# Minibinder mutants against UPF0200 protein Pyrde_0336

The target is UPF0200 protein Pyrde_0336, from the TACK group.

Target sequence: MEQQSRLIVLVSGMPGSGKSMFSSIARNMGIPVYVMGDVIREEARRRGLEPTPANLNMIARLLREEYGPAVVAERIAEKLREDPSPVVLIDGVRSLVEVEVFEKLGRVVIVAVHASPRTRFERLRRRGRPGDPQTWEEFRQRDLTELGFGLGSVIALADYMLVNEGPATEFKEKARMLLAGLVADGS

Starting binder: DDDFTLEDFIAFIREMLRALRRLVRRMRREGDPEKYAKKIERTLRLIERSAERFIEKLRKEAAQ

Predicted structure:
């Protein structure tokens, strides 16, 4: 009964859309946030590997080969069984197979964060972290890789879409309004 | 970046109060008090958690 009343917010978006800002707002609202990529980083730490992009990609591939395409979601699901929170947020779901894992644990709501490819490219180029694209071609290839995981299907089937093209203050306000409404009405 | 300002906290409280008012209006229309009691309780728990996070931030700043 209590598992069925839990609200599970899934947030997804193409690279550079500002998805992490939505998750930060949820965290500040007292919502526990689970990041899909943290599963891969935890596995790297267990294996004594530095969390470089190359190592994280290798570990992600190895886990999927051994345990299947939903392994990361399943490990988050294990953590959720020990979490009594009536609302949680999962950051970084990239496939409908992963969505299905969470649908077994509660009521799922999918939020997509969107920004145009031009905006996302400029944000990633200015950020300049290791692995971020420096050219449009690199950016396009990264988008195609993410779409190859199934991210486009998750975004297309989202219950809510937040457009993040303007000032951060406007996005924060929209995110707070959406999350407050989901917390009050979600069941 | 975990920048949680007083203005952010106040904005969150305003949104949660608006959500609670909407719940009360819907409760009057639908007449299912247990359903709405659970939703109100959930909302208040998250307000409390958010306040705890904000208070902890203030205490860390005071210790600097």
């Amino acid at each position: 009964m209590e598992q069925q009343s839990r609200l599970i917010v899934l947030v997804s978006g193409m690279p550079g859309s500002g998805k992490s800002m939505f998750s930060s707002i949820a965290r500040n609202m007292g919502i526990p946030v689970y990041v899909m990529g943290d599963v891969i980083r935890e596995e790297a730490r267990r294996r004594g590997l530095e969390p470089t992009p190359a190592n994280l990609n290798m570990i992600a591939r190895l886990l999927r080969e051994e345990y299947g395409p939903a392994v990361v979601a399943e490990r988050i699901a294990e953590k959720l069984r020990e979490d009594p929170s009536p609302v949680v947020l999962i950051d970084g779901v990239r496939s409908l197979v992963e969505v299905e894992v969470f649908e077994k644990l509660g009521r799922v709501v999918i939020v997509a964060v969107h920004a145009s490819p031009r905006t996302r490219f400029e944000r990633l180029r200015r950020r300049g972290r290791p692995g971020d694209p420096q050219t449009w071609e690199e950016f396009r290839q990264r988008d195609l890789t993410e779409l190859g995981f199934g991210l486009g299907s998750v975004i297309a089937l989202a219950d809510y879409m937040l457009v993040n093209e303007g000032p951060a203050t406007e996005f924060k306000e929209k995110a707070r309004m959406l999350l407050a409404g989901l917390v009050a009405d979600g069941s | 970046d975990d920048d949680f300002t007083l203005e952010d906290f106040i904005a969150f409280i305003r949104e949660m109060l608006r959500a609670l008012r909407r719940l009360v209006r819907r409760m009057r229309r639908e007449g299912d008090p247990e359903k709405y009691a659970k939703k109100i309780e959930r909302t208040l728990r998250l307000i409390e958690r958010s306040a705890e996070r904000f208070i902890e931030k203030l205490r860390k700043e005071a210790a600097q």

Structures and outcomes alike are computed rather than measured, so any statement about binding is a prediction from a modeled interface.

## 1. R53Y

R53Y ranks far lower than the starting design, which remains the current lead. In the binder's second helix, Arg53 lies against target Arg27 and Asn28 and hydrogen-bonds to the Arg27 backbone. The tyrosine mutant cannot be placed reliably, perhaps because a rigid ring fits this polar site poorly.

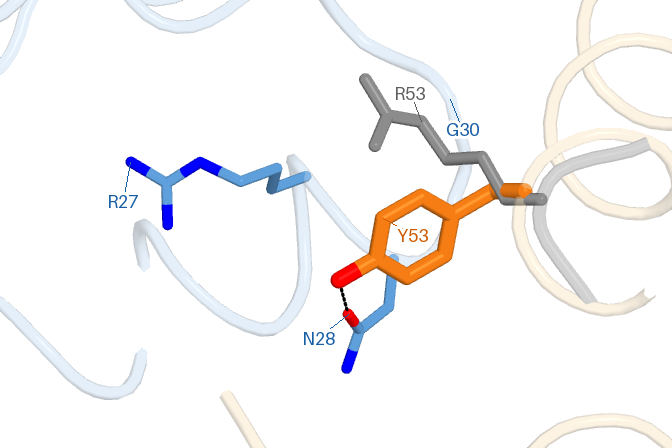
R53Y near target Arg27, Asn28 and Gly30, with the old side chain gray, the new one orange and target residues blue. Only one of the repeated predictions is pictured each time, with dashes for its possible hydrogen bonds; the text follows the consensus of the predictions, so the two can differ.

## 2. L46I+R53A

L46I+R53A ranks level with the current lead. In the second helix, binder Ile46 keeps leucine's contacts with target Ile31 and Val183 but loses Val87, while Ala53 only grazes target Asn28. Arginine's hydrogen bond thus appears dispensable, at least in this pairing.

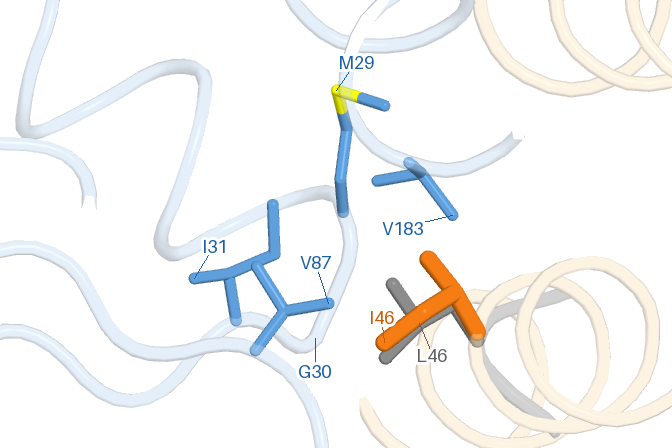
L46I beside target Ile31, Val87 and Val183.

## 3. D1V+L23M

D1V+L23M leaves the ranking essentially unchanged. Binder position 1 has no lasting target contact with either side chain. In the first helix, Met23 rests on target Ala184 as leucine does, a like-for-like hydrophobic exchange.

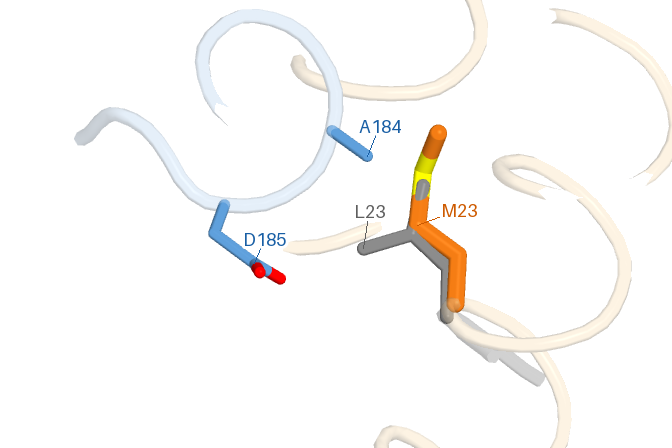
L23M beside target Ala184 and Asp185.

## 4. L46R

With L46R, the design ranks far lower. Binder Leu46 sits against target Ile31, Val87 and Val183, and the arginine mutant has no dependable pose. Placing a charge on this hydrophobic patch probably costs hydration without supplying a partner.

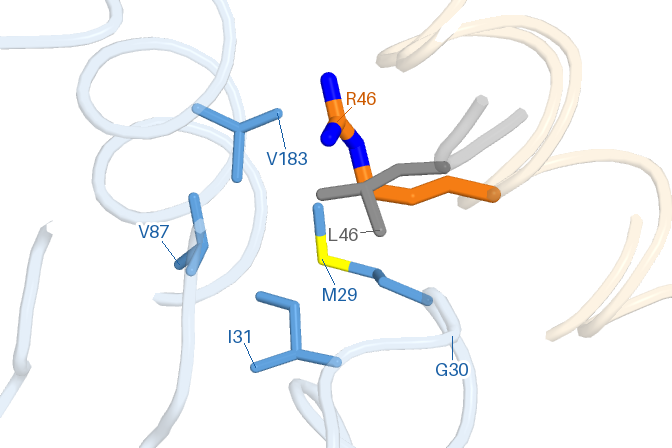
L46R near target Ile31, Val87 and Val183.

## 5. R49M

R49M ranks lower than the current lead. Binder Arg49, in the second helix, lies over target Gly30 and hydrogen-bonds to Ser85. Methionine is long but lacks the charged, polar tip, which may explain why the mutant's placement becomes uncertain.

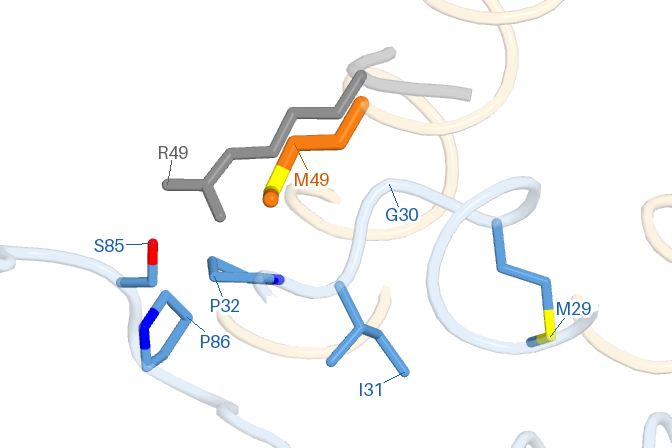
R49M near target Gly30, Pro32 and Ser85.

## 6. D2E

D2E makes no appreciable difference. In the binder's N-terminal loop, Asp2 brushes target Ser24 and Asn28, and glutamate brushes only Ser24. The charge is conserved and both contacts are marginal.

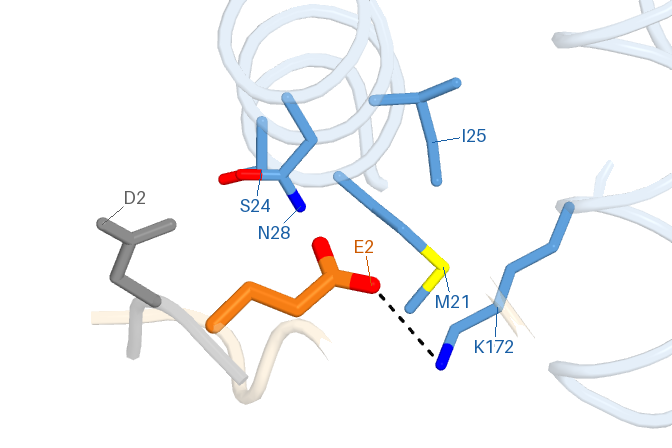
D2E near target Ser24 and Asn28.

## 7. F12K+A19L

The double mutant F12K+A19L ranks far lower. In the binder's first helix, Phe12 covers target Met29 and Ala19 just reaches target Ala180 and Ala184; after the changes, no trustworthy pose emerges. Lysine may put charge against the methionine, or leucine may crowd the target helix, but the effects cannot be separated.

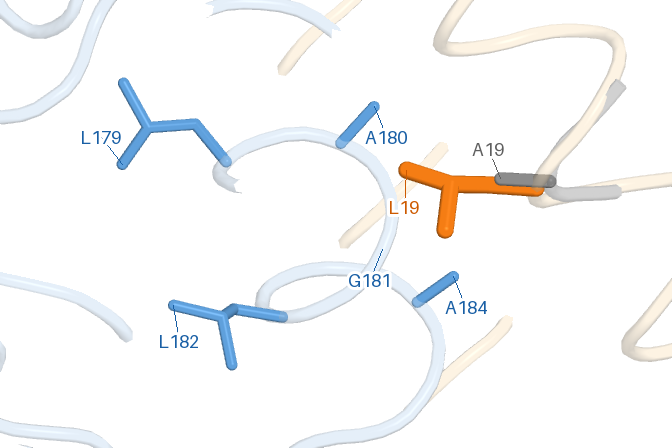
A19L, laid onto the earlier design's pose, near target Ala180 and Ala184.

## 8. F12V+E15A

F12V+E15A ranks far higher and becomes the current lead. Binder Val12 keeps phenylalanine's contact with target Met29 and adds Arg176. Ala15 stays against target Arg176 but gives up glutamate's contact with Met177. Elsewhere, binder Met16 gains target Met29 and Ala19 settles onto target Ala180, while binder Arg53 loses its packing against target Asn28.

Smaller side chains plausibly let the first helix seat more snugly, although neither change can be credited alone.

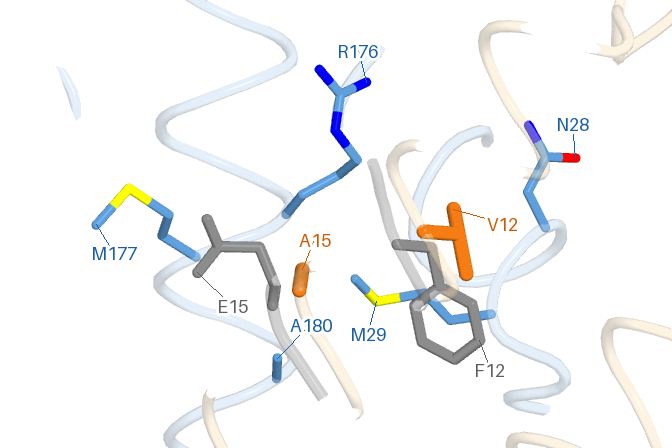
F12V+E15A beside target Met29, Arg176, Met177 and Ala180.

## 9. M16Y

M16Y ranks higher still and is carried forward with F12V+E15A as the current lead. Binder Met16 touches target Met29 and Ala180. Tyrosine keeps both, reaches Val183 and hydrogen-bonds to the Met29 backbone, though binder Leu46 loses target Val87. The gain likely comes from a ring that spans the hydrophobic surface and a hydroxyl that finds a partner at its edge.

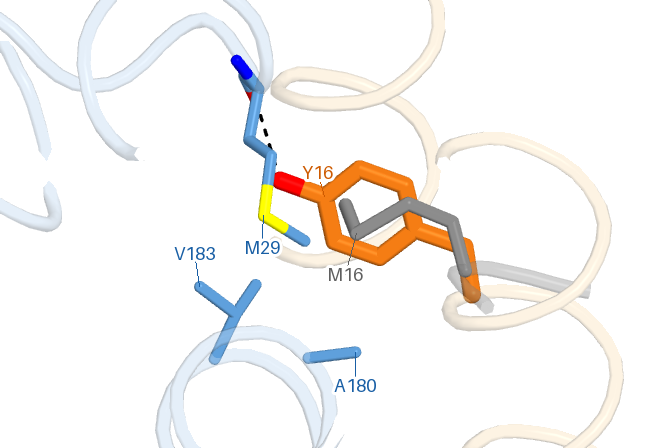
M16Y beside target Met29, Ala180 and Val183.

## 10. S50H

S50H ranks far lower than the current lead. Binder Ser50, in the second helix, hydrogen-bonds to the backbone of target Asn28 and nestles against Met29. With histidine the pose is unresolved, suggesting that this close approach suits a small side chain.

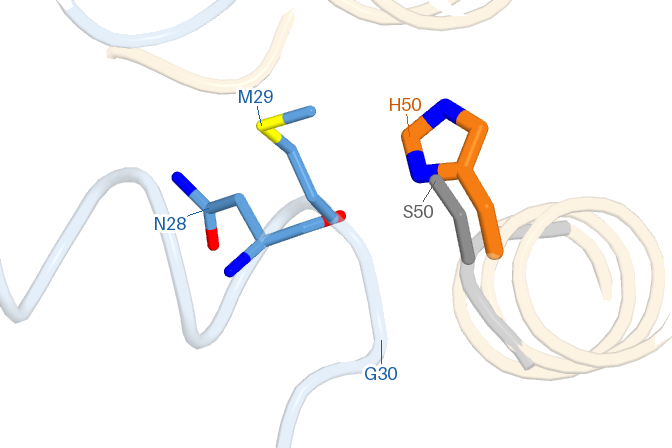
S50H near target Asn28, Met29 and Gly30.

## 11. T43V

The ranking holds steady with T43V. In the binder's second helix, Thr43 skims target Val183 and Ala184, whereas the similarly sized valine packs against both. Binder Leu46 regains target Val87 but loses Gly30 and Ile31, and binder Lys39 loses its salt bridge to target Asp185. These gains and losses may cancel, and the change is not kept.

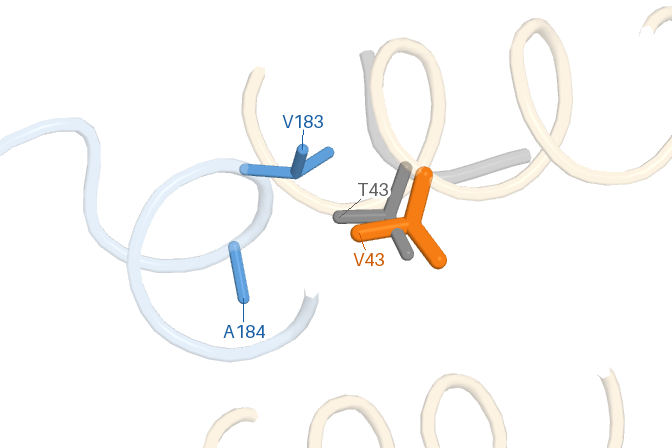
T43V beside target Val183 and Ala184.

## 12. T43W

T43W ranks far lower. Where threonine makes only glancing contact, binder Trp43 presses on target Pro86, Val87, Val183 and Ser187, and the binder shifts. Despite some new contacts along the first helix, binder Ala11 and Ala15 lose target Arg176, and binder Tyr16 loses target Ala180. The bulky ring appears to win its own contacts by displacing established ones.

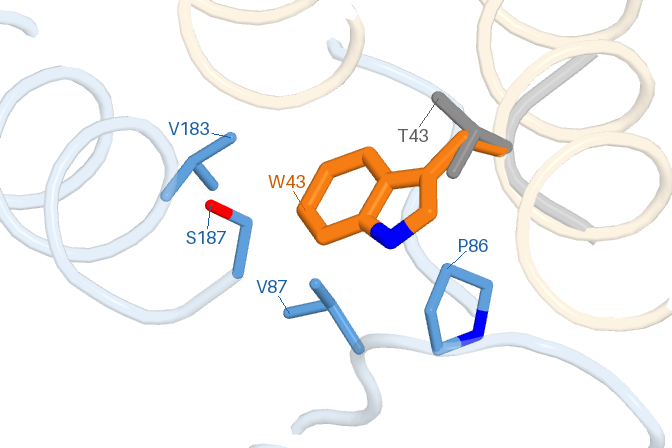
T43W near target Pro86, Val87, Val183 and Ser187, with the old binder laid onto the new pose.

## 13. A15I+R53K

Relative to the current lead, A15I+R53K ranks lower. Binder Ile15 adds target Met177 and Ala180 to alanine's contact with Arg176. Binder Lys53 stays on target Arg27 but lacks arginine's packing and hydrogen bond with Asn28. Extra bulk at 15 could hold the helices apart, or the lost Asn28 contacts could matter; this pair does not distinguish them.

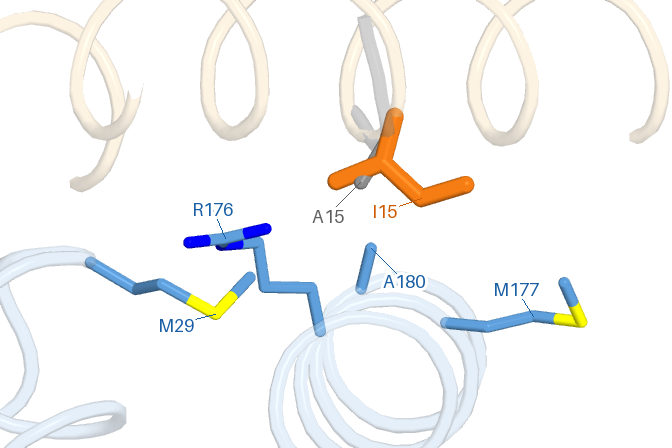
A15I beside target Arg176, Met177 and Ala180.

## 14. L46A

L46A ranks about even with the current lead. Binder Leu46 contacts target Gly30, Ile31 and Val183, while alanine only skims Met29, Gly30 and Val183. Binder Arg42 gains a hydrogen bond to the target Ala184 backbone, and binder Arg45 loses target Pro86. Given the isoleucine and arginine mutants, staying nonpolar seems more important at 46 than filling the space.

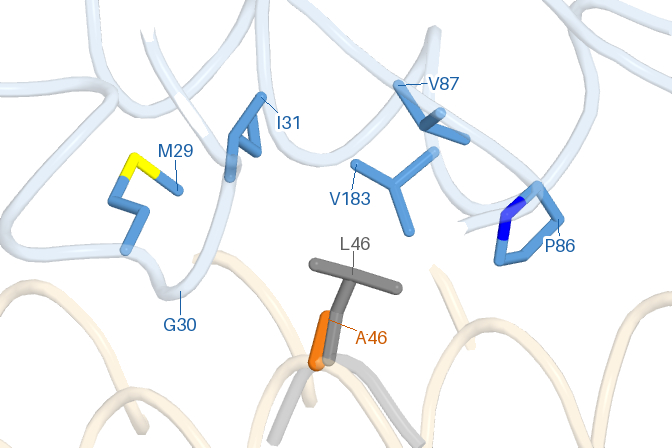
L46A near target Met29, Gly30, Ile31 and Val183.

## 15. D1E+Y16E

For D1E+Y16E, the design ranks far lower, and no convincing pose is found. Binder Asp1 has no stable target contact, whereas Tyr16 bridges target Met29, Ala180 and Val183. Replacing that ring with a carboxylate on a hydrophobic surface is the likelier cause, though it is not tested alone.

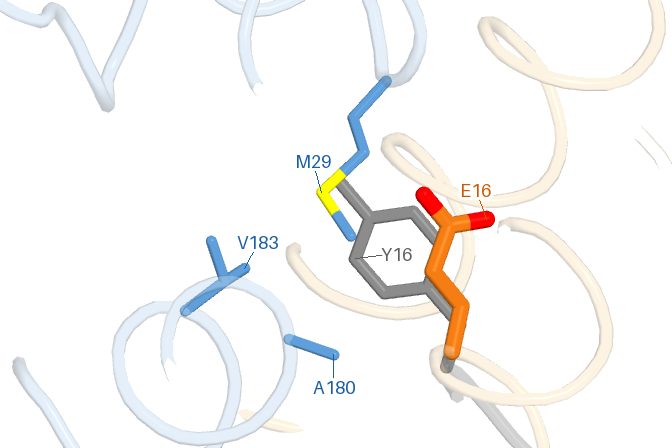
Y16E near target Met29, Ala180 and Val183.

## 16. R49K

R49K ranks alongside the current lead. Binder Lys49 stays over target Gly30 but loses arginine's packing and hydrogen bond with Ser85. Since lysine is tolerated and methionine ranks lower in the starting design, a charged or polar tip may matter more than that particular bond.

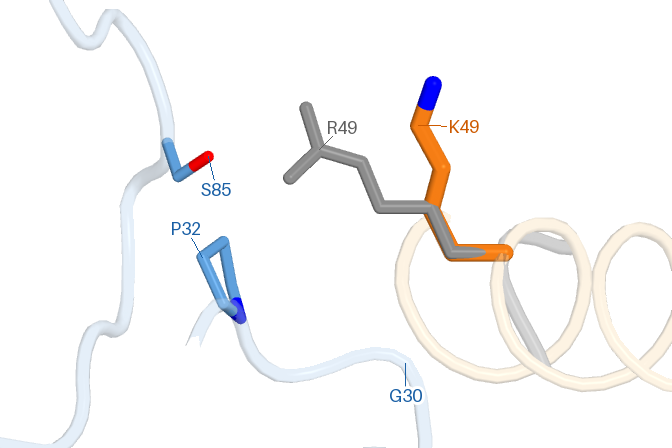
R49K near target Gly30, Pro32 and Ser85.

## 17. R42Y

R42Y brings no clear shift in rank. In the second helix, binder Tyr42 retains arginine's packing on target Pro86, Val87 and Val183. It loses hydrogen bonds to the Val183 and Gly186 backbones but removes a positive charge near target Arg107, a possible trade-off. Elsewhere, a salt bridge forms between binder Asp8 and target Lys172 as the one between binder Lys39 and target Asp185 breaks.

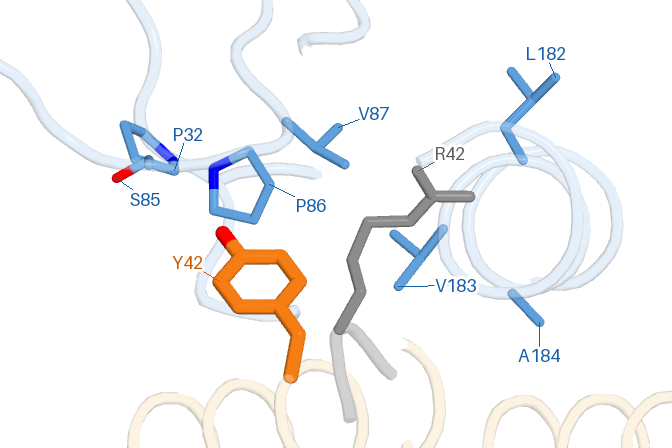
R42Y beside target Pro86, Val87 and Val183.

## 18. S50W

S50W ranks far lower. Like serine, binder Trp50 touches target Met29 and hydrogen-bonds to the Asn28 backbone, while contacts along the second helix rearrange, with binder Arg42 losing its packing on target Val183. The contacts do not explain so large a drop, but the histidine result also points to a size limit.

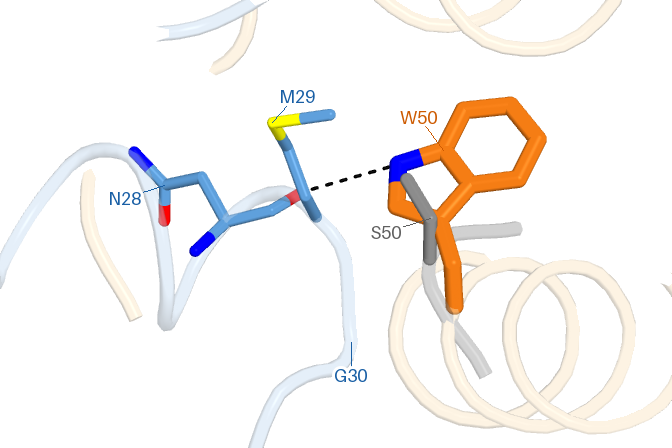
S50W beside target Asn28, Met29 and Gly30.

## Final design

The best design is F12V+E15A+M16Y, which ranks far higher than the start and has a confidently predicted interface.

Final binder: DDDFTLEDFIAVIRAYLRALRRLVRRMRREGDPEKYAKKIERTLRLIERSAERFIEKLRKEAAQ

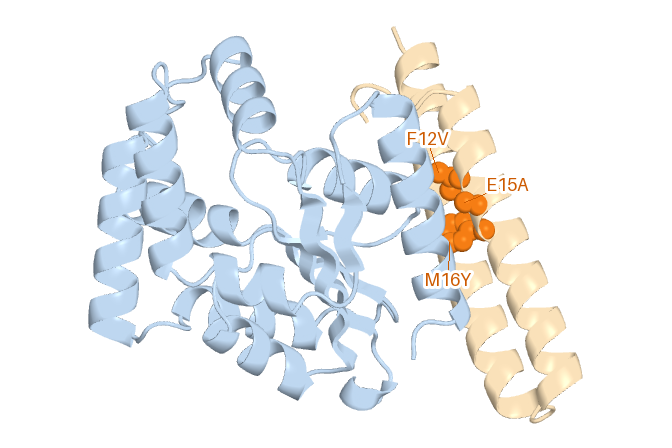
The final complex, with the target pale blue, the binder pale orange and the side chains that differ from the start as orange spheres.

## What the target wants from a binder

The predictions favor a close fit of the binder's first helix against target Met29, Arg176, Ala180 and Val183. Valine at binder position 12 and alanine at 15 work as a pair, and tyrosine at 16 supplies both hydrophobic coverage and a backbone hydrogen bond.

On the second helix, they favor a small serine at 50 against target Asn28 and Met29, a nonpolar residue at 46, and arginine or lysine at 49 over target Gly30. Position 42 accepts arginine or tyrosine against target Pro86, Val87 and Val183, and 43 accepts threonine or valine. Arginine at 53 suits target Arg27 and Asn28, although alanine is tolerated alongside L46I.

The predictions disfavor rings at binder positions 43, 50 and 53, methionine at 49 and arginine at 46. Charges at 12 and 16 are also suspect, though each is tested only alongside another change. More contacts do not by themselves improve a design: here, fit and matching chemistry appear to count for more.